An arginine on a loop of YoeB, a bacterial endoribonuclease, is the most distinctive residue of this site. It offers a binder both a positive charge to pair with and a long side chain to lie against.

The target sequence is: MNKLWSDRAWDDYLYWQLQDKKVVKKINELVKDIERNGLSNGIGHPEPLKYRKAWSRRIDHANRLVYNIDNGNLWIISCKGHYED

The starting nanobody (VHH) is: QVQLQESGGGLVQAGGSLRLSCTASGRTFRNYDMGWFRQAPGKEREFVATVMDSGIFPDYADSVKGRFTISRDNAKNTVYLQMNSLKPEDTAVYYCAADGPGSMHGPKEFDYWGQGTQVTVSS

Computed backbone of the complex, before any changes:
Amino acid sequence: MNKLWSDRAWDDYLYWQLQDKKVVKKINELVKDIERNGLSNGIGHPEPLKYRKAWSRRIDHANRLVYNIDNGNLWIISCKGHYED
Amino acid sequence: QVQLQESGGGLVQAGGSLRLSCTASGRTFRNYDMGWFRQAPGKEREFVATVMDSGIFPDYADSVKGRFTISRDNAKNTVYLQMNSLKPEDTAVYYCAADGPGSMHGPKEFDYWGQGTQVTVSS
Repeated sequence: MNKLWSDRAWDDYLYWQLQDKKVVKKINELVKDIERNGLSNGIGHPEPLKYRKAWSRRIDHANRLVYNIDNGNLWIISCKGHYED
Repeated sequence: QVQLQESGGGLVQAGGSLRLSCTASGRTFRNYDMGWFRQAPGKEREFVATVMDSGIFPDYADSVKGRFTISRDNAKNTVYLQMNSLKPEDTAVYYCAADGPGSMHGPKEFDYWGQGTQVTVSS
């Protein structure tokens, strides 16, 4: 399954590469699990988002992996939680 | 924080078209999901359309699918709603809404709202 990273998701992933490799490991684990178990089943408490055509899984208490599957491709939409200043 | 200003509302005959715009001011437009909601007199606000910050996977209420198109121009900090084949039941105040990234656990409404723009569709 091809993985397509949005610009935001790629920036988030690079951020975690520098800041916390445990988060990177969890993201990788979730992506592998989505490929194995599909959109709605698996680890990380998969949930559909309201008012968005996407799903989320828990990375940790503050961060979610947001994703969708379209035409057999896995889209990674974001992987860093929101922290308003 | 984000401030939202809608424009482009007005009176249009049934079957006509109208394009709404919403300009965001504040820090970071490109990190927000954007949406349109509407409220007719005496009714609850209802979802119309959303588009995520990356511009992918727009979502629409069933009542507007095929007639309305949401899009965004992050360089102009603007989200649009192109409304075609308008019907009298589309008459409502249309609200632009913005929601920050990362808080997507369970159902969630949008964090920021504009003042609304009136759309009236005459028969």

Numbering runs sequentially along each chain, not by an antibody scheme. The arginine, target Arg52, initially meets all three of the binder's recognition loops, CDR1 to CDR3. Beside it, target Tyr51 rests against the framework, while CDR2 covers a strand surface bearing target Trp75 and Ile77. Every structure and every effect on binding here comes from computation, not experiment.

## Step 1: D99Q and F110E

Both edits fall in CDR3, where Asp99 forms a salt bridge with target Arg52 and Phe110 grazes target Tyr51 and Arg52. Given this pair, the model expects improved binding, and it becomes the running best.

The pose shifts: Gln99 lies against Arg52, Glu110 makes no lasting contact, and the binder gains contacts with target Arg8, Lys53 and Ile77. The salt bridge at position 99 seems dispensable, though neither edit can be credited alone.

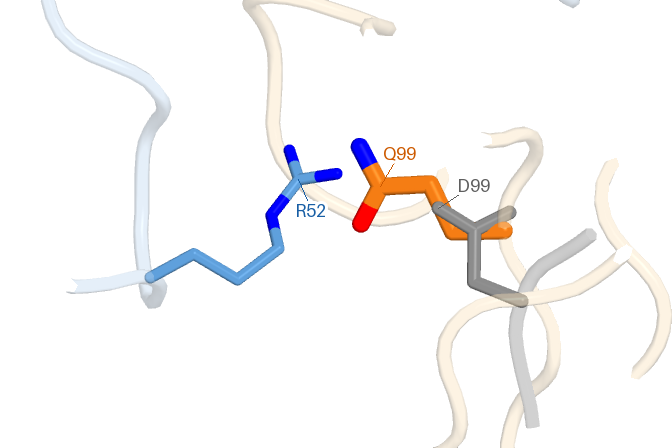
D99Q beside target Arg52, with the old side chain gray, the new one orange and the target blue. These views use one predicted model apiece and draw its polar contacts as dashes; the discussion ignores those that don't recur across predictions.

## Step 2: D33Y and P101A

Asp33 in CDR1 makes a salt bridge with target Arg52, and Pro101 in CDR3 leans on target Tyr83. Predicted affinity for this pair is severely compromised, and the running best stands.

The model cannot place the variant reliably. Losing the charge pair or loosening CDR3 could each be responsible.

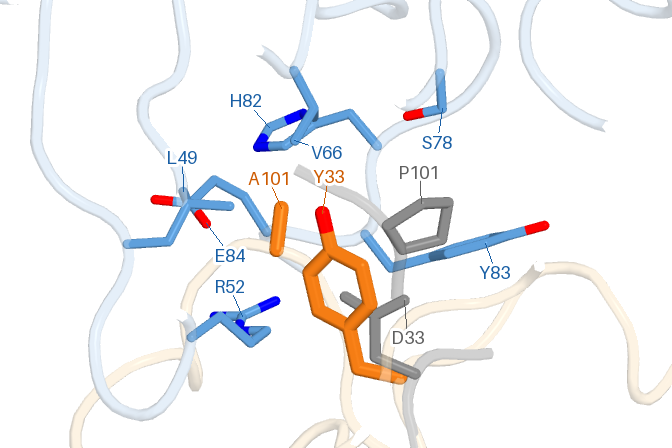
D33Y and P101A laid onto the earlier pose, with target residues including Arg52 and Tyr83.

## Step 3: M104F and K108R

In CDR3, Met104 lies against target Glu47 and Leu49, and its backbone hydrogen-bonds to target Lys50 and Glu84. Binder Lys108 only brushes target Glu84 and Asp85. So edited, the binder is predicted to bind less readily, and the pair is dropped.

Phe104 sits against Arg52 instead, Arg108 remains peripheral, and some packing on target Tyr51 and Ile77 disappears. A rigid ring may not fit where flexible methionine does, although that edit is not isolated.

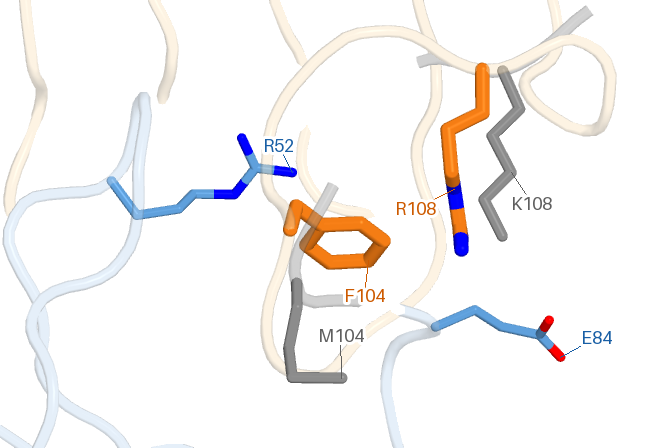
M104F and K108R near target Arg52 and Glu84, with the old binder laid onto the new pose.

## Step 4: F57A

Phe57 in CDR2 spans target Asn68, Asp70, Trp75 and Ile77. Given F57A, the model expects greatly diminished binding, so phenylalanine stays.

No trustworthy pose emerges. Alanine's methyl group probably leaves bare a surface that the ring covers well.

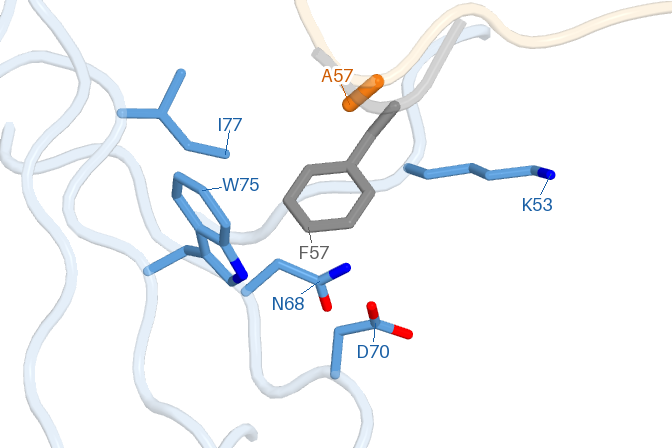
F57A laid onto the earlier pose, among target Lys53, Asn68, Asp70, Trp75 and Ile77.

## Step 5: M104G

This edit removes the CDR3 side chain that touches target Glu47 and Leu49. Modelled affinity falls sharply, and the running best is unchanged.

Gly104 only skims the target, and the backbone hydrogen bonds at this position are gone. Methionine likely supplies packing and also steadies the loop, which the very flexible glycine cannot do.

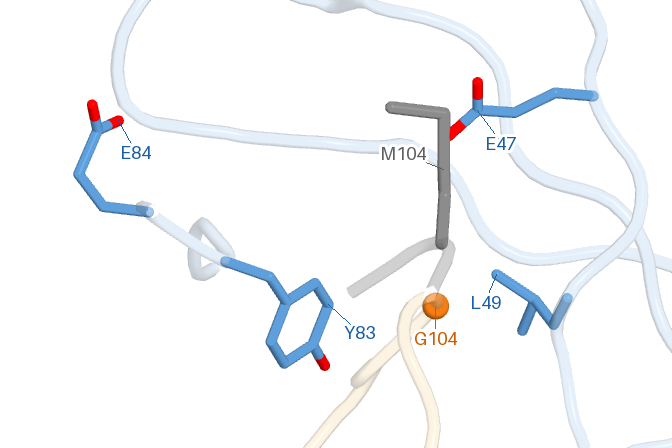
M104G with target Glu47, Leu49, Tyr83 and Glu84.

## Step 6: G100A

Gly100 in CDR3 makes only glancing contact with target Arg52 and Tyr83. With alanine there, the binder is expected to engage its target less readily, and the edit is set aside.

Ala100 finds no stable partner, binder Gln99 comes off Arg52, and binder Thr50 comes off target Tyr51. Glycine may permit a loop shape that positions other residues.

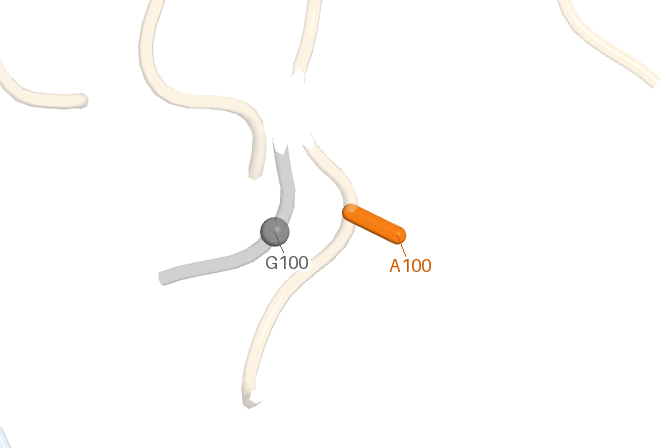
G100A, with the old binder laid onto the new pose and no target residue close enough to draw.

## Step 7: D59S

Asp59 in CDR2 rests against target Tyr51 and Lys53. Given D59S, the model expects diminished binding, so aspartate is retained.

Ser59 contacts target Arg52 instead. New contacts form elsewhere, but binder Phe37 and Thr50 both leave Tyr51. A negative charge near Lys53 may help keep this target loop seated.

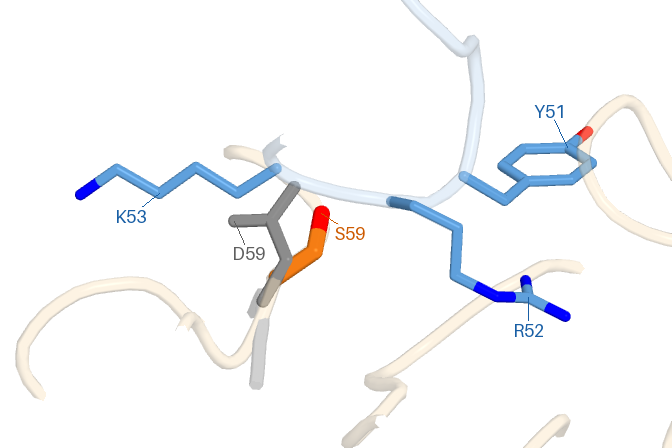
D59S beside target Tyr51, Arg52 and Lys53.

## Step 8: F57Y

This edit adds a hydroxyl to the CDR2 ring covering target Asn68, Asp70, Trp75 and Ile77. Predicted affinity is heavily compromised, and Phe57 again stays.

The variant has no dependable pose to inspect. The hydroxyl may crowd the site or be costly to bury. Together with F57A, this suggests a close fit around phenylalanine.

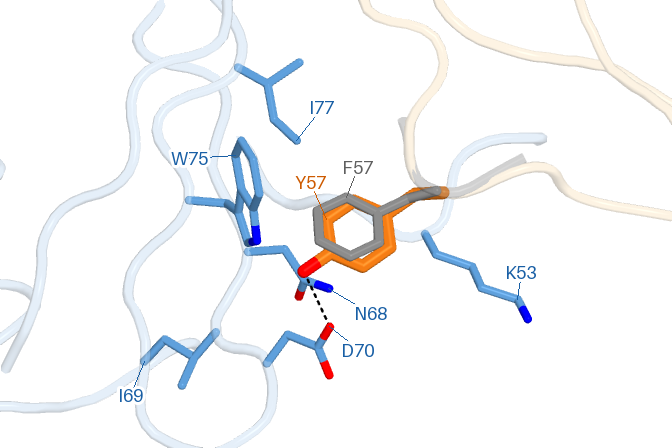
F57Y among target residues including Asn68, Asp70, Trp75 and Ile77.

## Step 9: I56W

Ile56 in CDR2 touches target Trp75 and Ile77. Carrying tryptophan there, the binder is predicted to bind more readily, and I56W joins D99Q and F110E in the running best.

Trp56 keeps both contacts and extends to target Leu4, Trp5 and Ser6, while binder Phe57 trades target Ile77 for Lys53. The broad indole ring probably buries surface that isoleucine cannot reach.

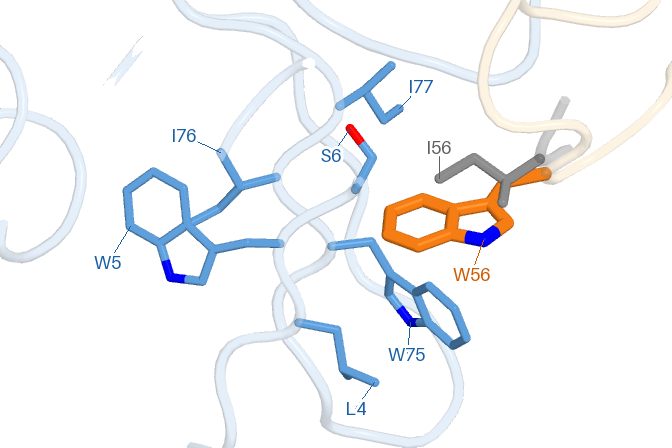
I56W with target Leu4, Trp5, Ser6, Trp75, Ile76 and Ile77.

## Step 10: P58A

Pro58 in CDR2 has just a light contact with target Lys53. Given P58A, the model expects much weaker binding, and the edit is discarded.

No convincing pose is found, and so small a contact cannot explain the loss. Proline restricts the backbone, so it may hold the neighbouring Trp56 and Phe57 in place.

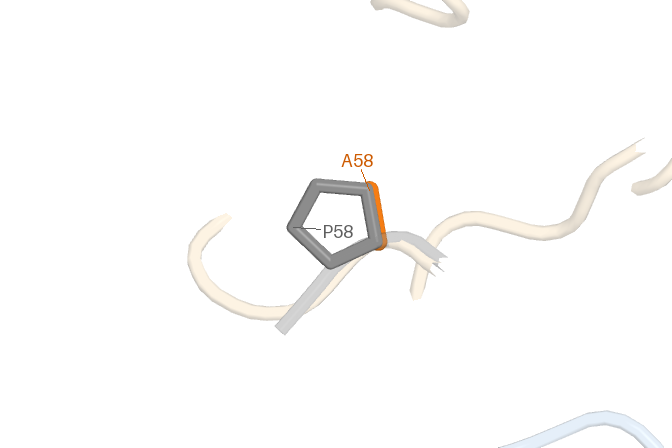
P58A laid onto the earlier pose, with no target residue near enough to draw.

## Step 11: S54Y and S103T

Ser54 in CDR2 grazes target Ser6 and Ile77, while Ser103 in CDR3 makes a backbone hydrogen bond to target Arg52. Computed affinity for the pair drops steeply, and neither edit is kept.

Tyr54 hydrogen-bonds to target Asp7, and Thr103 adds a bond to Arg52 and packing on target Tyr83. However, binder Trp56 loses target Leu4 and Trp5. The bulky tyrosine may displace it, at a cost the new bonds do not repay, but the two edits cannot be separated.

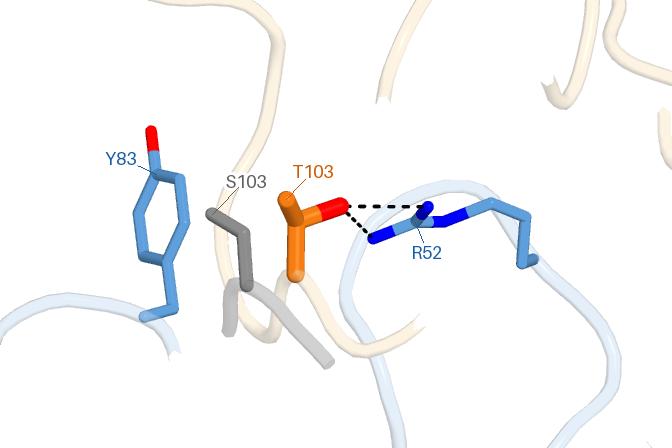
S103T beside target Arg52 and Tyr83.

## Step 12: P58T and S103A

Binder Pro58 lies at the edge of target Lys53, and binder Ser103 bonds through its backbone to target Arg52. With both replaced, the binder is predicted to bind far less readily, so the running best holds.

The model settles on no reliable pose. Losing proline could suffice, as P58A suggests, which leaves the effect of S103A unknown.

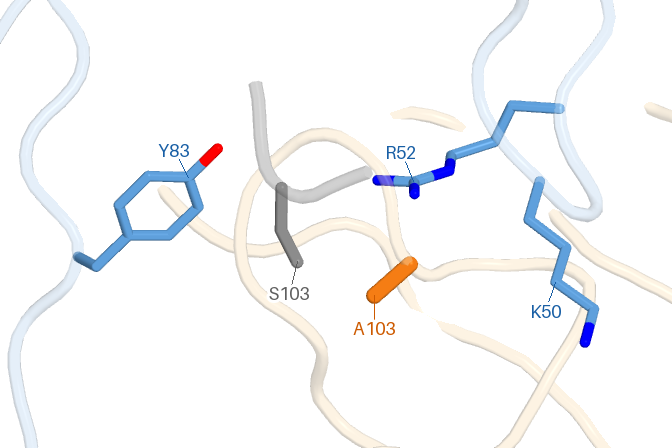
S103A laid onto the earlier pose, near target Lys50, Arg52 and Tyr83.

## Step 13: D33Y

Binder Asp33, the salt-bridge partner of target Arg52, now changes alone. Given D33Y, the model expects strongly diminished binding, and aspartate remains.

Tyr33 still lies against Arg52 but cannot pair with its charge, and binder Met52 loses its hold on that arginine. A new hydrogen bond from binder Gln99 apparently does not compensate. The charge pair therefore looks important, and its loss could also account for step 2.

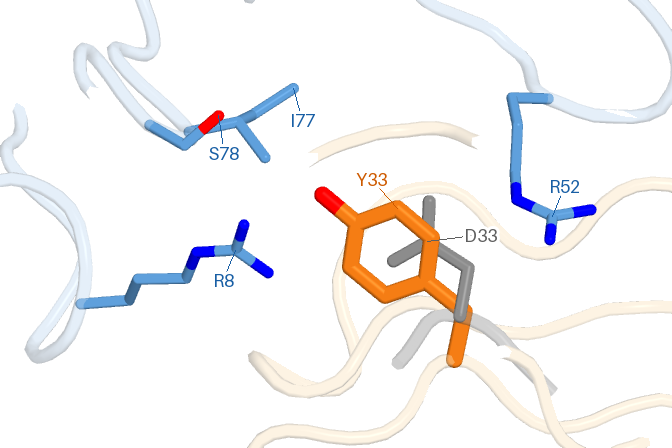
D33Y with target Arg8, Arg52, Ile77 and Ser78.

## Step 14: R27K and D53Y

Arg27 in CDR1 has no persistent target contact, and Asp53 in CDR2 just reaches target Arg8. Predicted affinity for this pair is compromised, and both edits are left behind.

Lys27 stays out of contact, while Tyr53 lies against Arg8. The contacts do not explain the decline, though removing a negative charge near an arginine may contribute.

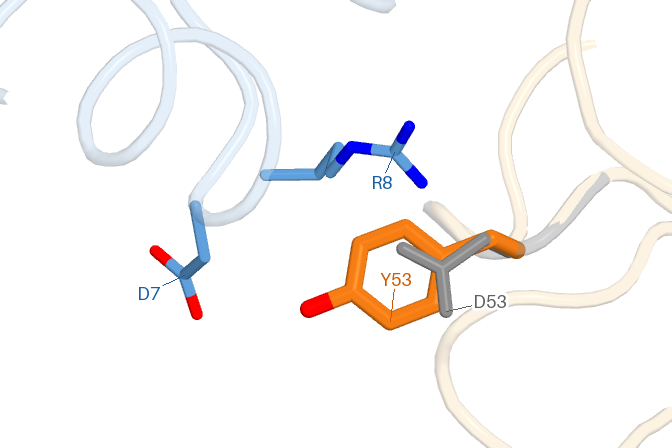
D53Y near target Asp7 and Arg8.

## Step 15: M104D and H105Y

In CDR3, Met104 rests on target Glu47 and Leu49, and His105 brushes target Lys50 and Arg52. The edited binder is expected to bind less readily, so the pair is not carried forward.

Tyr105 remains marginal, but Asp104 puts a negative charge close to target Glu47 and Glu84. Repulsion and lost packing are plausible causes, consistent with the other replacements of Met104 also giving up its packing.

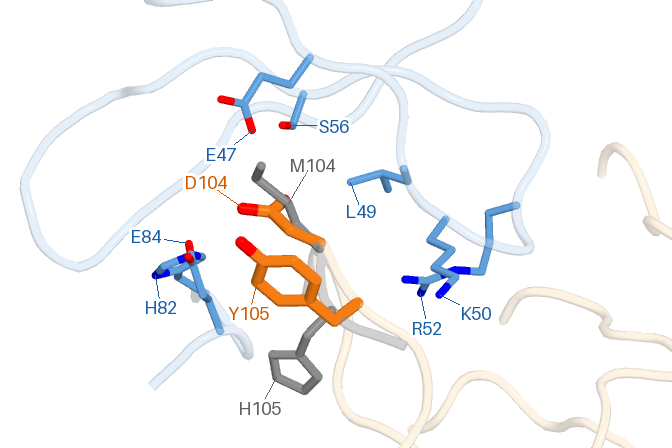
M104D and H105Y with target residues including Glu47, Leu49, Arg52 and Glu84.

## Step 16: Y112K

Tyr112 in CDR3 makes no sustained contact with the target. Given Y112K, the model expects essentially unaltered binding, and the running best stays as it is.

Lys112 only just reaches target Asp85. Opposite charges meeting so loosely, probably in water, tend to contribute little.

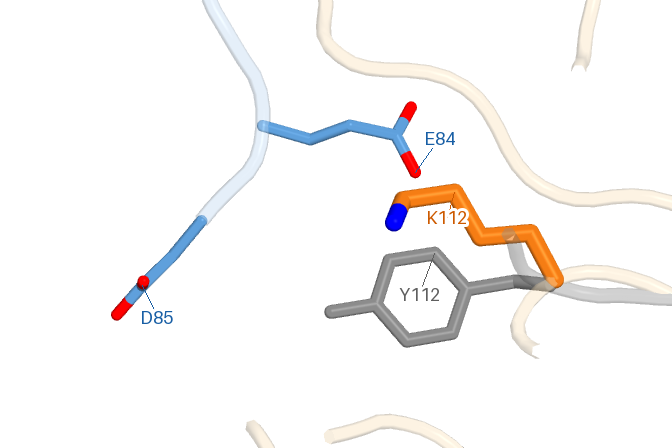
Y112K near target Glu84 and Asp85.

## What this target wants

The best design carries I56W, D99Q and F110E. It is predicted to bind far better than the start, with moderate confidence in the modelled interface.

Its sequence is: QVQLQESGGGLVQAGGSLRLSCTASGRTFRNYDMGWFRQAPGKEREFVATVMDSGWFPDYADSVKGRFTISRDNAKNTVYLQMNSLKPEDTAVYYCAAQGPGSMHGPKEEDYWGQGTQVTVSS

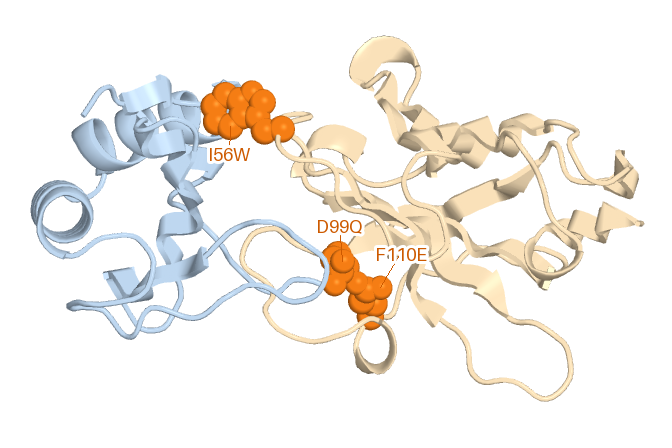
The whole final complex, with the target pale blue, the binder pale orange and the side chains changed by I56W, D99Q and F110E as orange spheres.

The predictions favor a binder that surrounds target Arg52, with a negative charge from Asp33, packing from Thr50, Met52 and Gln99, and a backbone hydrogen bond from Ser103. Binder Phe37, Phe47 and Pro107 give target Tyr51 a nonpolar surface to rest on.

Over the strands around target Trp75, they favor a broad aromatic side chain at binder position 56, phenylalanine at 57 and proline at 58, followed by aspartate at 59 near target Lys53. In CDR3, they prefer glycine at 100 and a flexible, nonpolar methionine at 104 against target Glu47 and Leu49.

They argue against replacing Asp33 with tyrosine, shrinking or hydroxylating Phe57, and removing the proline or glycine that seem to shape the loops. More tentatively, since those edits come in pairs, they disfavor tyrosine at binder positions 53 and 54 and a ring or an acid at 104.